Editing a minibinder against pyruvate kinase

Our target is pyruvate kinase from Clostridium, possibly a single domain of it.

Target sequence: MRIIIDRFEDDMAICEKEDRSTIEIEKNKIPIGAKEGTILIVHNDKIVIDKKSTDNKKYKIESLLKDLFS

Starting binder sequence: SKFSPAEIARRRKRIKEIRKELVKDLVKILIKKGTAEEKFRNIKKSKRVQKLLKEFREAQKGLPDEMSAEFIDERIKAVLEKLEKQ

Computed backbone of the complex, before any changes:
Amino acid sequence: MRIIIDRFEDDMAICEKEDRSTIEIEKNKIPIGAKEGTILIVHNDKIVIDKKSTDNKKYKIESLLKDLFS
Amino acid sequence: SKFSPAEIARRRKRIKEIRKELVKDLVKILIKKGTAEEKFRNIKKSKRVQKLLKEFREAQKGLPDEMSAEFIDERIKAVLEKLEKQ
Repeated sequence: MRIIIDRFEDDMAICEKEDRSTIEIEKNKIPIGAKEGTILIVHNDKIVIDKKSTDNKKYKIESLLKDLFS
Repeated sequence: SKFSPAEIARRRKRIKEIRKELVKDLVKILIKKGTAEEKFRNIKKSKRVQKLLKEFREAQKGLPDEMSAEFIDERIKAVLEKLEKQ
């Protein structure tokens, strides 16, 4: 299951699933380096950063911004 | 323009540096969930983005490709609409 971190509140990461529903995950279960906008893969009790999907989303946004300020 | 070639080069370098920081900060806003309207509102509320936009426009002042604040807003809205369709 893929989710994206929307924000952190107290000791929880507020995440959004692909169907746009919310899931809350304790911060202590969030991989080191994950921040707002990070895409996570959740499988059983393991949560890992989907670095490729996260970087792809950032790259797409950067490309849309490419000549905005030129 | 009354700027020397060396002065123009220094201004262009500074503009490029400001643009890099703007893109970085805009990515942080745009990567989150939300409608185009919510994202635009968050861009306008971001003190850091607004400071960088002001610095960008000041660095461009007097150059032939100077952008107005209104033109920049229109370009941002166009990006947000493209992003929402994906």

Every structure and outcome here is a computer prediction, with nothing measured in a lab.

We begin with Leu83→Phe, in the binder's fourth helix, where leucine rests against the target's Ile61 and Leu64. Predicted binding is about the same. The ring keeps both partners and reaches target Lys57, so there seems to be room for extra bulk but no reward. The starting sequence remains our working design.

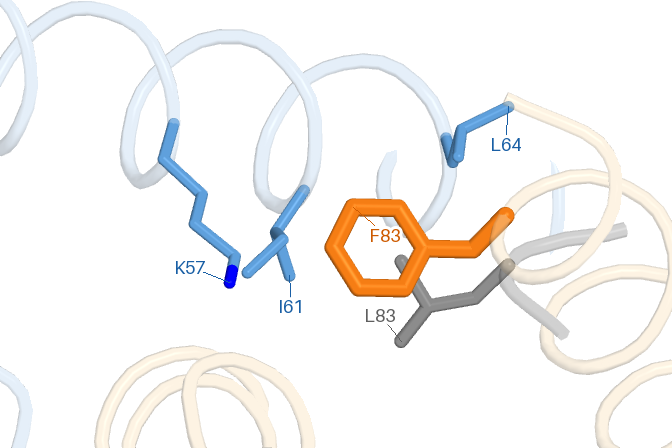
Leu83→Phe, with the old side chain in gray, the new one in orange, and target Lys57, Ile61 and Leu64 in blue. Each close-up shows one of several predicted models, with close polar atoms joined by dashes; only those that persist from model to model count as bonds in the text.

Leu83→Met offers a flexible side chain to that same target pair, Ile61 and Leu64. This too is computed to be neutral, and we keep leucine. Methionine touches both residues, suggesting that several hydrophobic shapes can serve here.

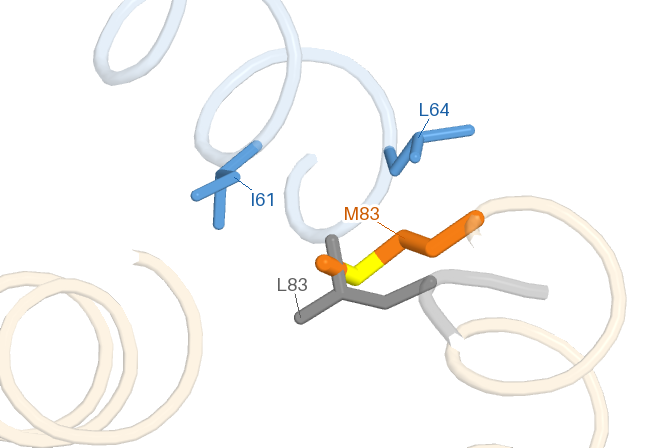
Leu83→Met beside target Ile61 and Leu64.

Now consider Ile31→Ser + Met67→Pro + Ser68→Glu + Arg75→Lys. Ile31 ends the binder's first helix, against target Gly37, Lys57, Lys58 and Ile61. Met67 touches target Phe69 and Ser70, Ser68 has no steady partner, and Arg75 meets target Leu68 and the backbone of Asp67. The variant is predicted to bind more weakly. It cannot be placed reliably on the target, so we can only suspect that shrinking residue 31 or stiffening the loop at 67 contributes.

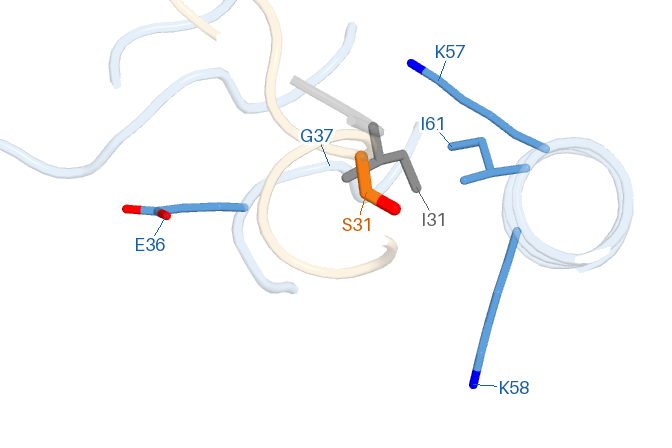
Ile31→Ser among target Glu36, Gly37, Lys57, Lys58 and Ile61.

Arg19→Trp + Ile31→Trp + Lys33→His + Arg75→Phe brings in aromatic rings. Ile31 and Arg75 have the partners just described, while Arg19 lies against target Phe69 and Lys33 forms a salt bridge with target Glu16. The combination is computed to be unfavorable. Every ring finds contacts, but the binder shifts: its Leu22 and Leu26 leave target Phe69, and its Ile76 leaves target Leu68. The added bulk may displace packing that was already useful.

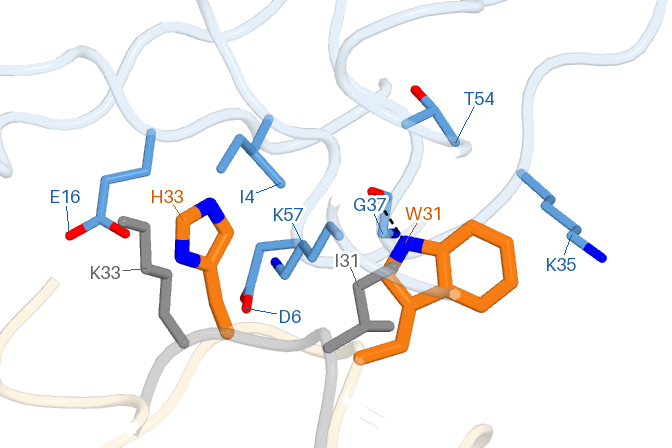
Ile31→Trp + Lys33→His, with target residues including Ile4, Glu16, Gly37, Thr54 and Lys57.

In the first helix we next try Leu26→Ser + Val27→His. The leucine touches target Leu65 and Phe69, and the valine touches target Lys58. Predicted binding is weaker, and no dependable arrangement of the complex emerges. Plausibly, these polar replacements cover the target's helix less well than the hydrophobic originals.

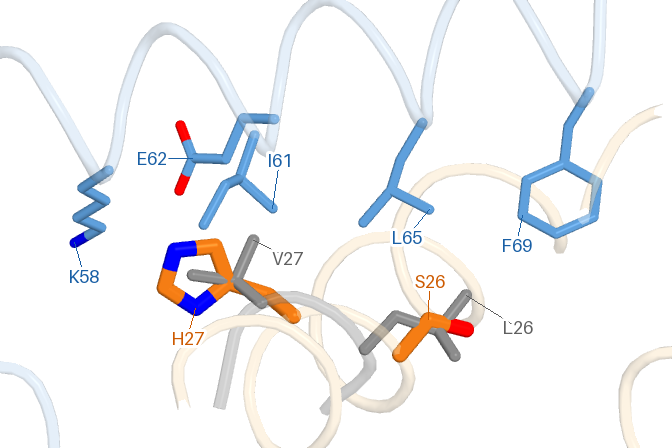
Leu26→Ser + Val27→His near target Lys58, Ile61, Glu62, Leu65 and Phe69.

Met67→Ile + Arg75→Leu + Ile76→Asn + Val79→Ile changes the fourth helix and the loop before it. Together, the old residues cover target Leu64, Leu65 and the stretch from Asp67 to Ser70. This variant is predicted to bind much more weakly. Its placement is uncertain, but leucine cannot make arginine's side-chain hydrogen bond, and asparagine is probably a poor neighbor for target Leu68.

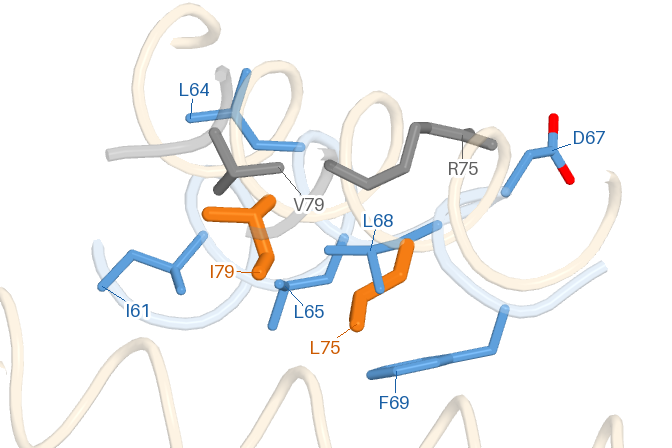
Arg75→Leu + Val79→Ile, with target residues including Leu64, Leu65, Asp67 and Leu68.

Ala9→Glu sits early in the first helix, where alanine makes no lasting contact with the target. Computed binding is essentially unchanged. Glutamate finds no partner either, which probably explains the result, and we leave it behind.

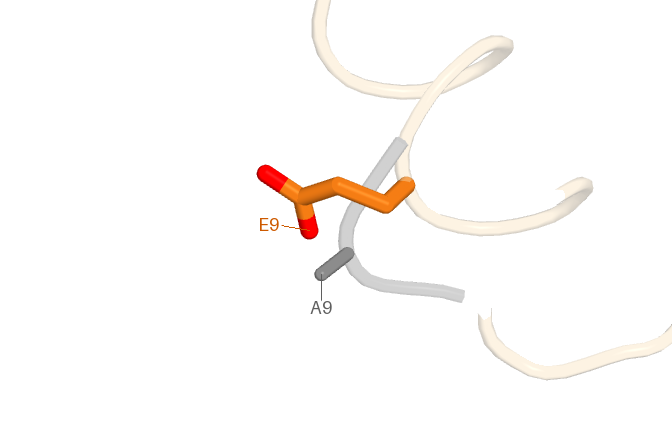
Ala9→Glu, with no target residue near enough to draw.

Next comes Ile31→Met + Met67→Leu. Recall that Ile31 nestles among target Gly37, Lys57, Lys58 and Ile61, while Met67 meets target Phe69 and Ser70. The variant is predicted to bind more tightly and becomes the working design. Met31 keeps the same neighbors and the backbone hydrogen bond to target Lys57, and Leu67 retains only Phe69. The contacts do not explain the gain. Methionine may fit more comfortably, but we cannot separate the two edits.

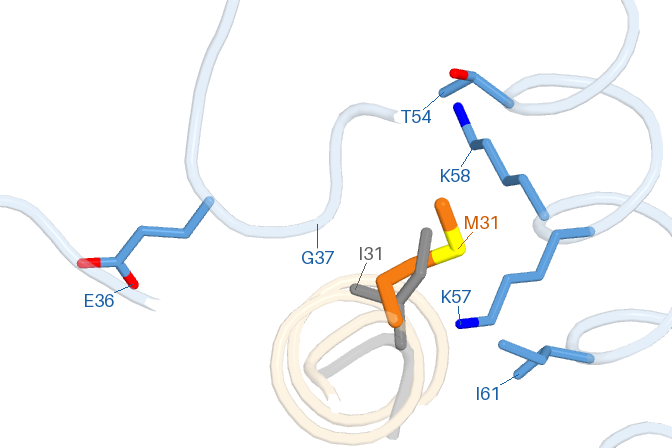
Ile31→Met among target Glu36, Gly37, Thr54, Lys57, Lys58 and Ile61.

On that background we make Lys32→Asn + Gly34→Gln + Arg75→His + Val79→Tyr. Lys32 pairs with target Glu36, Gly34 has no regular partner, Arg75 hydrogen-bonds to the target backbone at Asp67, Leu68 and Ser70, and Val79 touches target Leu64. These edits are computed to be unfavorable. Tyr79 lies against target Leu64 and Leu65, but the other new residues merely graze the surface. Losing the salt bridge and Arg75's hydrogen bonds is a likely cost.

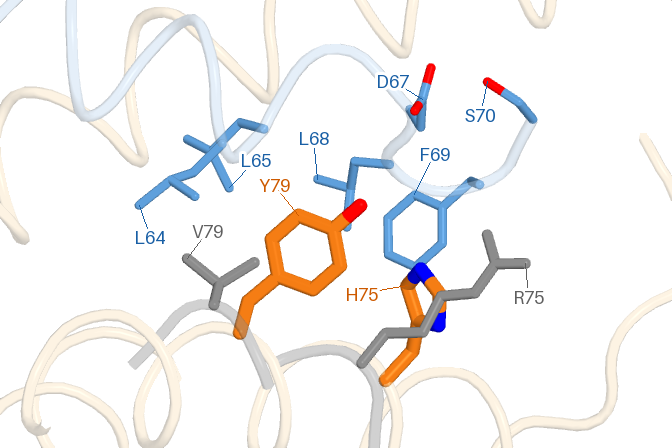
Arg75→His + Val79→Tyr beside target Leu64, Leu65 and Asp67 through Ser70.

Take Arg19→Phe + Leu30→Val + Lys32→Met + Phe56→Leu. Arg19 and the third helix's Phe56 both contact target Phe69, Leu30 meets target Ile61, and Lys32 has its bridge to target Glu36. Predicted binding is far weaker, with no trustworthy complex to inspect. Smaller side chains at 30 and 56 could leave gaps, and methionine has no charge to sustain the bridge.

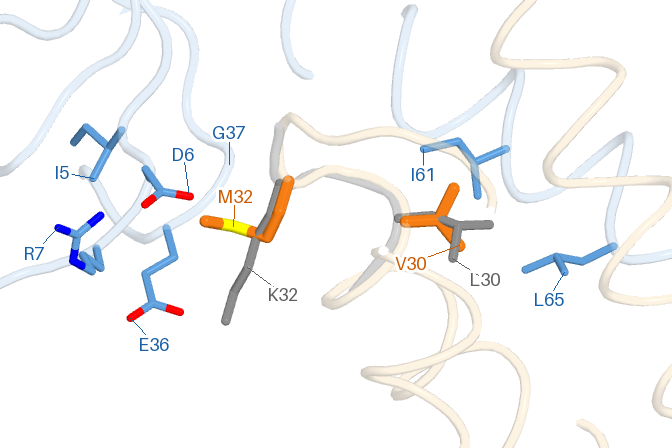
Leu30→Val + Lys32→Met, with target residues including Asp6, Glu36, Ile61 and Leu65.

What about Met31→Tyr + Val79→Met? Met31 sits between target Gly37 and the helix carrying Lys57, Lys58 and Ile61, and Val79 rests on target Leu64. The pair is computed to be strongly unfavorable. The binder's position is unresolved. A rigid ring may fit poorly at 31, as the earlier tryptophan variant also hints, though neither ring is tested alone.

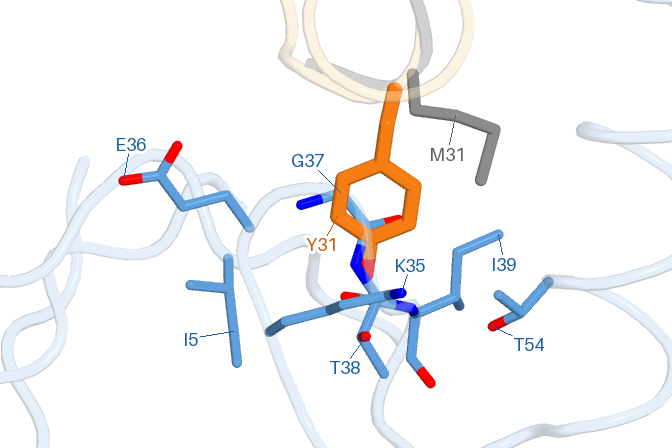
Met31→Tyr, with target residues including Ile5, Glu36, Gly37 and Thr54.

Lys33→Pro changes the loop after the first helix, where lysine now lies against target Ile4 and Glu16. This variant is predicted to bind much more tightly, and we adopt it as the working design. Proline keeps both contacts and adds target Asp6, which the binder's Lys32 now reaches too. Proline restricts the backbone, so it may hold the loop in a shape that suits the target's strands. The gain comes even though binder Lys39 approaches the similarly charged target Lys57.

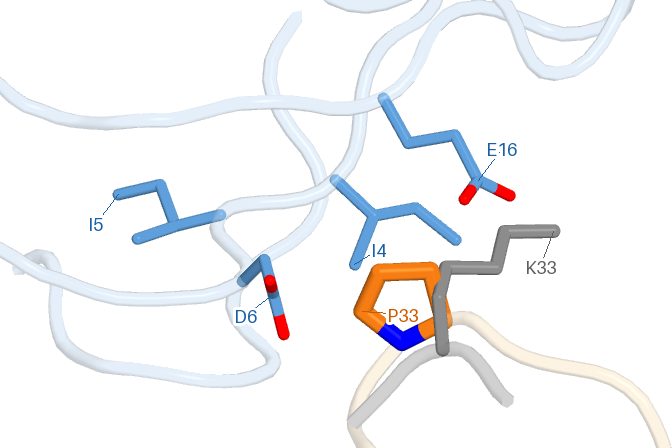
Lys33→Pro beside target Ile4, Ile5, Asp6 and Glu16.

From there we try Leu30→His + Glu38→Ile + Arg75→Trp + Leu83→Ile. Both leucines touch target Ile61, with Leu83 also meeting Lys60. Glu38, in the second helix, forms a salt bridge with target Arg20, and Arg75 bonds to the target backbone at Asp67 and Ser70. The set is computed to be very unfavorable. The binder shifts, those polar links vanish, and Trp75 only brushes target Leu68. Binder Ile76 and Val79 also lose their packing, suggesting that the fourth helix is partly unseated.

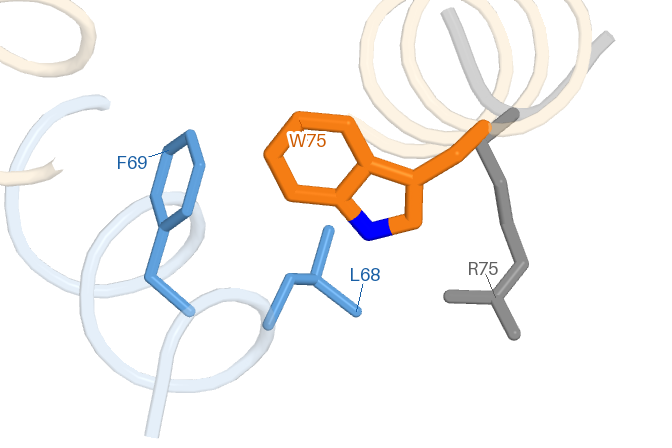
Arg75→Trp near target Leu68 and Phe69.

In Arg19→Glu + Leu30→Met + Pro33→Arg + Phe71→Gly, the first two positions start out against target Phe69 and Ile61, respectively. Pro33 covers target Ile4, Asp6 and Glu16, and Phe71 skims target Ser70. We get much weaker predicted binding. Arg33 finds hydrogen bonds to the backbone of target Arg2 and Lys17, but binder Lys32, Leu67 and Arg75 lose their respective links to target Glu36, Phe69 and Asp67. Removing proline and putting glycine into a helix could loosen both regions.

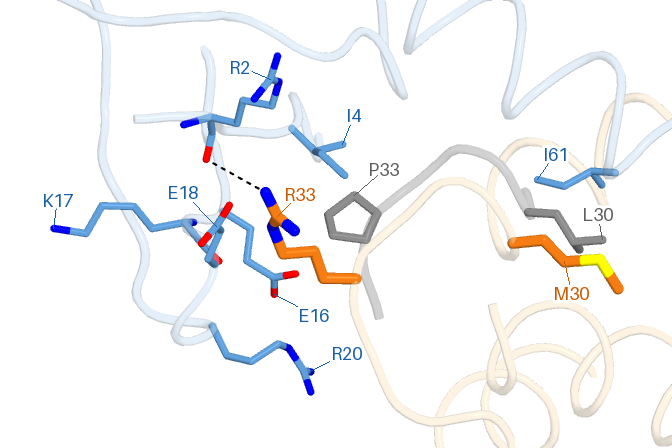
Leu30→Met + Pro33→Arg, with target residues including Arg2, Ile4, Glu16, Lys17 and Ile61.

Met31→Gln puts a polar side chain of similar length where methionine touches target Gly37, Thr54, Lys57, Lys58 and Ile61. The variant is predicted to bind more weakly. Glutamine preserves the backbone hydrogen bond but lies against only Lys58 and Ile61. Since this edit stands alone, it is good evidence that the site prefers a hydrophobic side chain.

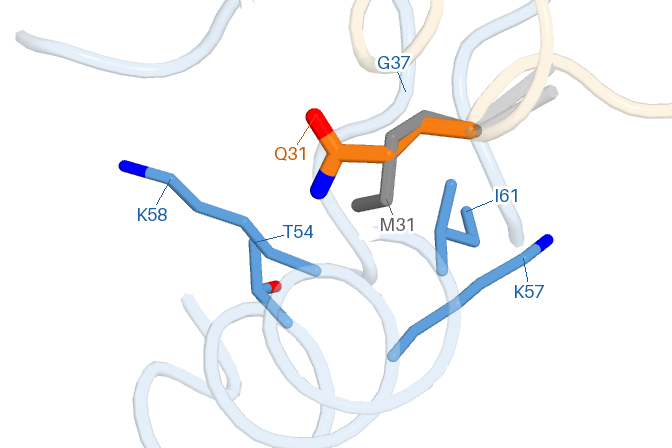
Met31→Gln among target Gly37, Thr54, Lys57, Lys58 and Ile61.

Val23→Lys replaces a first-helix contact with target Leu65. The edit is computed to be neutral and is not kept. Lysine lies against target Glu62 instead, perhaps an even trade.

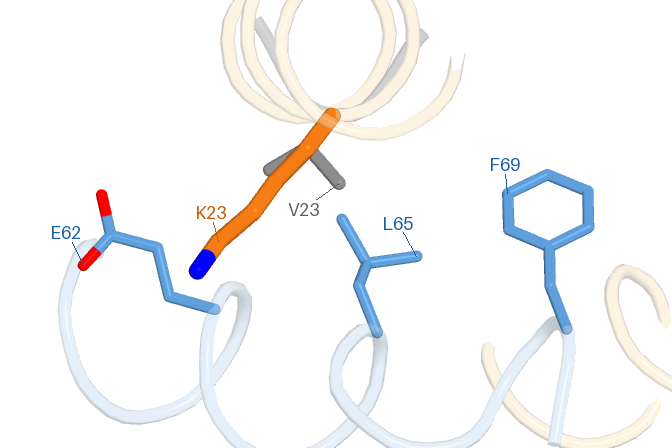
Val23→Lys near target Glu62, Leu65 and Phe69.

Now take Arg19→Glu + Val23→Lys + Leu30→Met + Glu38→Gln, whose old residues meet target Phe69, Leu65, Ile61 and Arg20, respectively. This variant is predicted to bind more tightly, and all four edits enter the working design. Glu19 stays on target Phe69, while Lys23 stretches along target Leu65 and Phe69 and hydrogen-bonds to the backbone of Lys66. Met30 covers target Ile61 and Leu65, and Gln38 gives up the salt bridge. Glu19, one helical turn from Lys23, might help orient a lysine that brings no gain alone, but no single edit can take the credit. Glu19 and Met30 also appear in an unfavorable variant, so the accompanying edits matter.

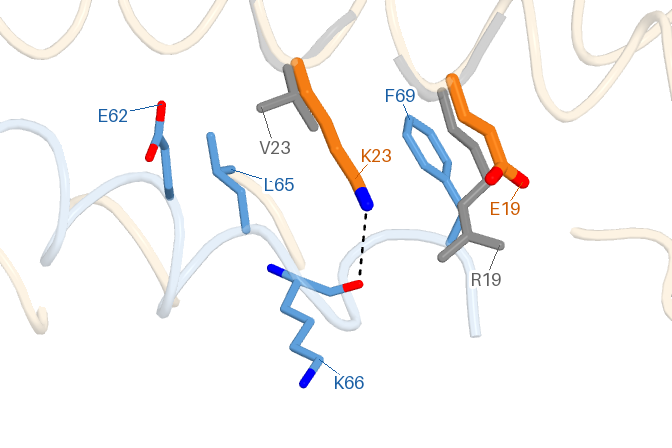
Arg19→Glu + Val23→Lys beside target Glu62, Leu65, Lys66 and Phe69.

This working design is the best overall, with a confidently modelled interface and much tighter predicted binding than the start. It carries Arg19→Glu + Val23→Lys + Leu30→Met + Ile31→Met + Lys33→Pro + Glu38→Gln + Met67→Leu.

Final binder sequence: SKFSPAEIARRRKRIKEIEKELKKDLVKIMMKPGTAEQKFRNIKKSKRVQKLLKEFREAQKGLPDELSAEFIDERIKAVLEKLEKQ

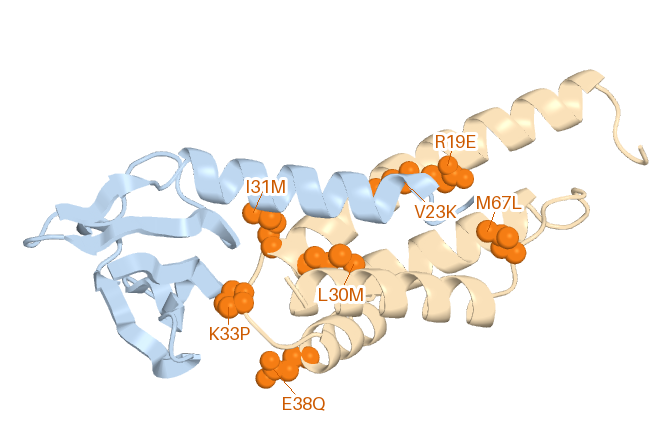
The whole final complex, with the target in pale blue, the binder in pale orange, and side chains that differ from the start as orange spheres.

So what does this target want? The predictions favor hydrophobic cover for its Ile61, Leu64, Leu65, Leu68 and Phe69, supplied by binder positions 22, 26, 27, 30, 56, 67, 76, 79 and 83, with some freedom of shape at 83. They favor a flexible, nonpolar side chain such as methionine at 31 and, most clearly, proline at 33 against the target's strands. Among polar residues, they favor Lys32 beside target Asp6 and Glu36, Arg75 bonding to the backbone of the target's tail, and Lys23 in a combination that includes Glu19. The salt bridge to target Arg20 appears dispensable.

The predictions argue against glutamine at binder position 31. Less certainly, because those edits come in groups, they also disfavor serine or large rings there, small polar residues at 26 and 76, and replacing Lys32, Pro33 or Arg75.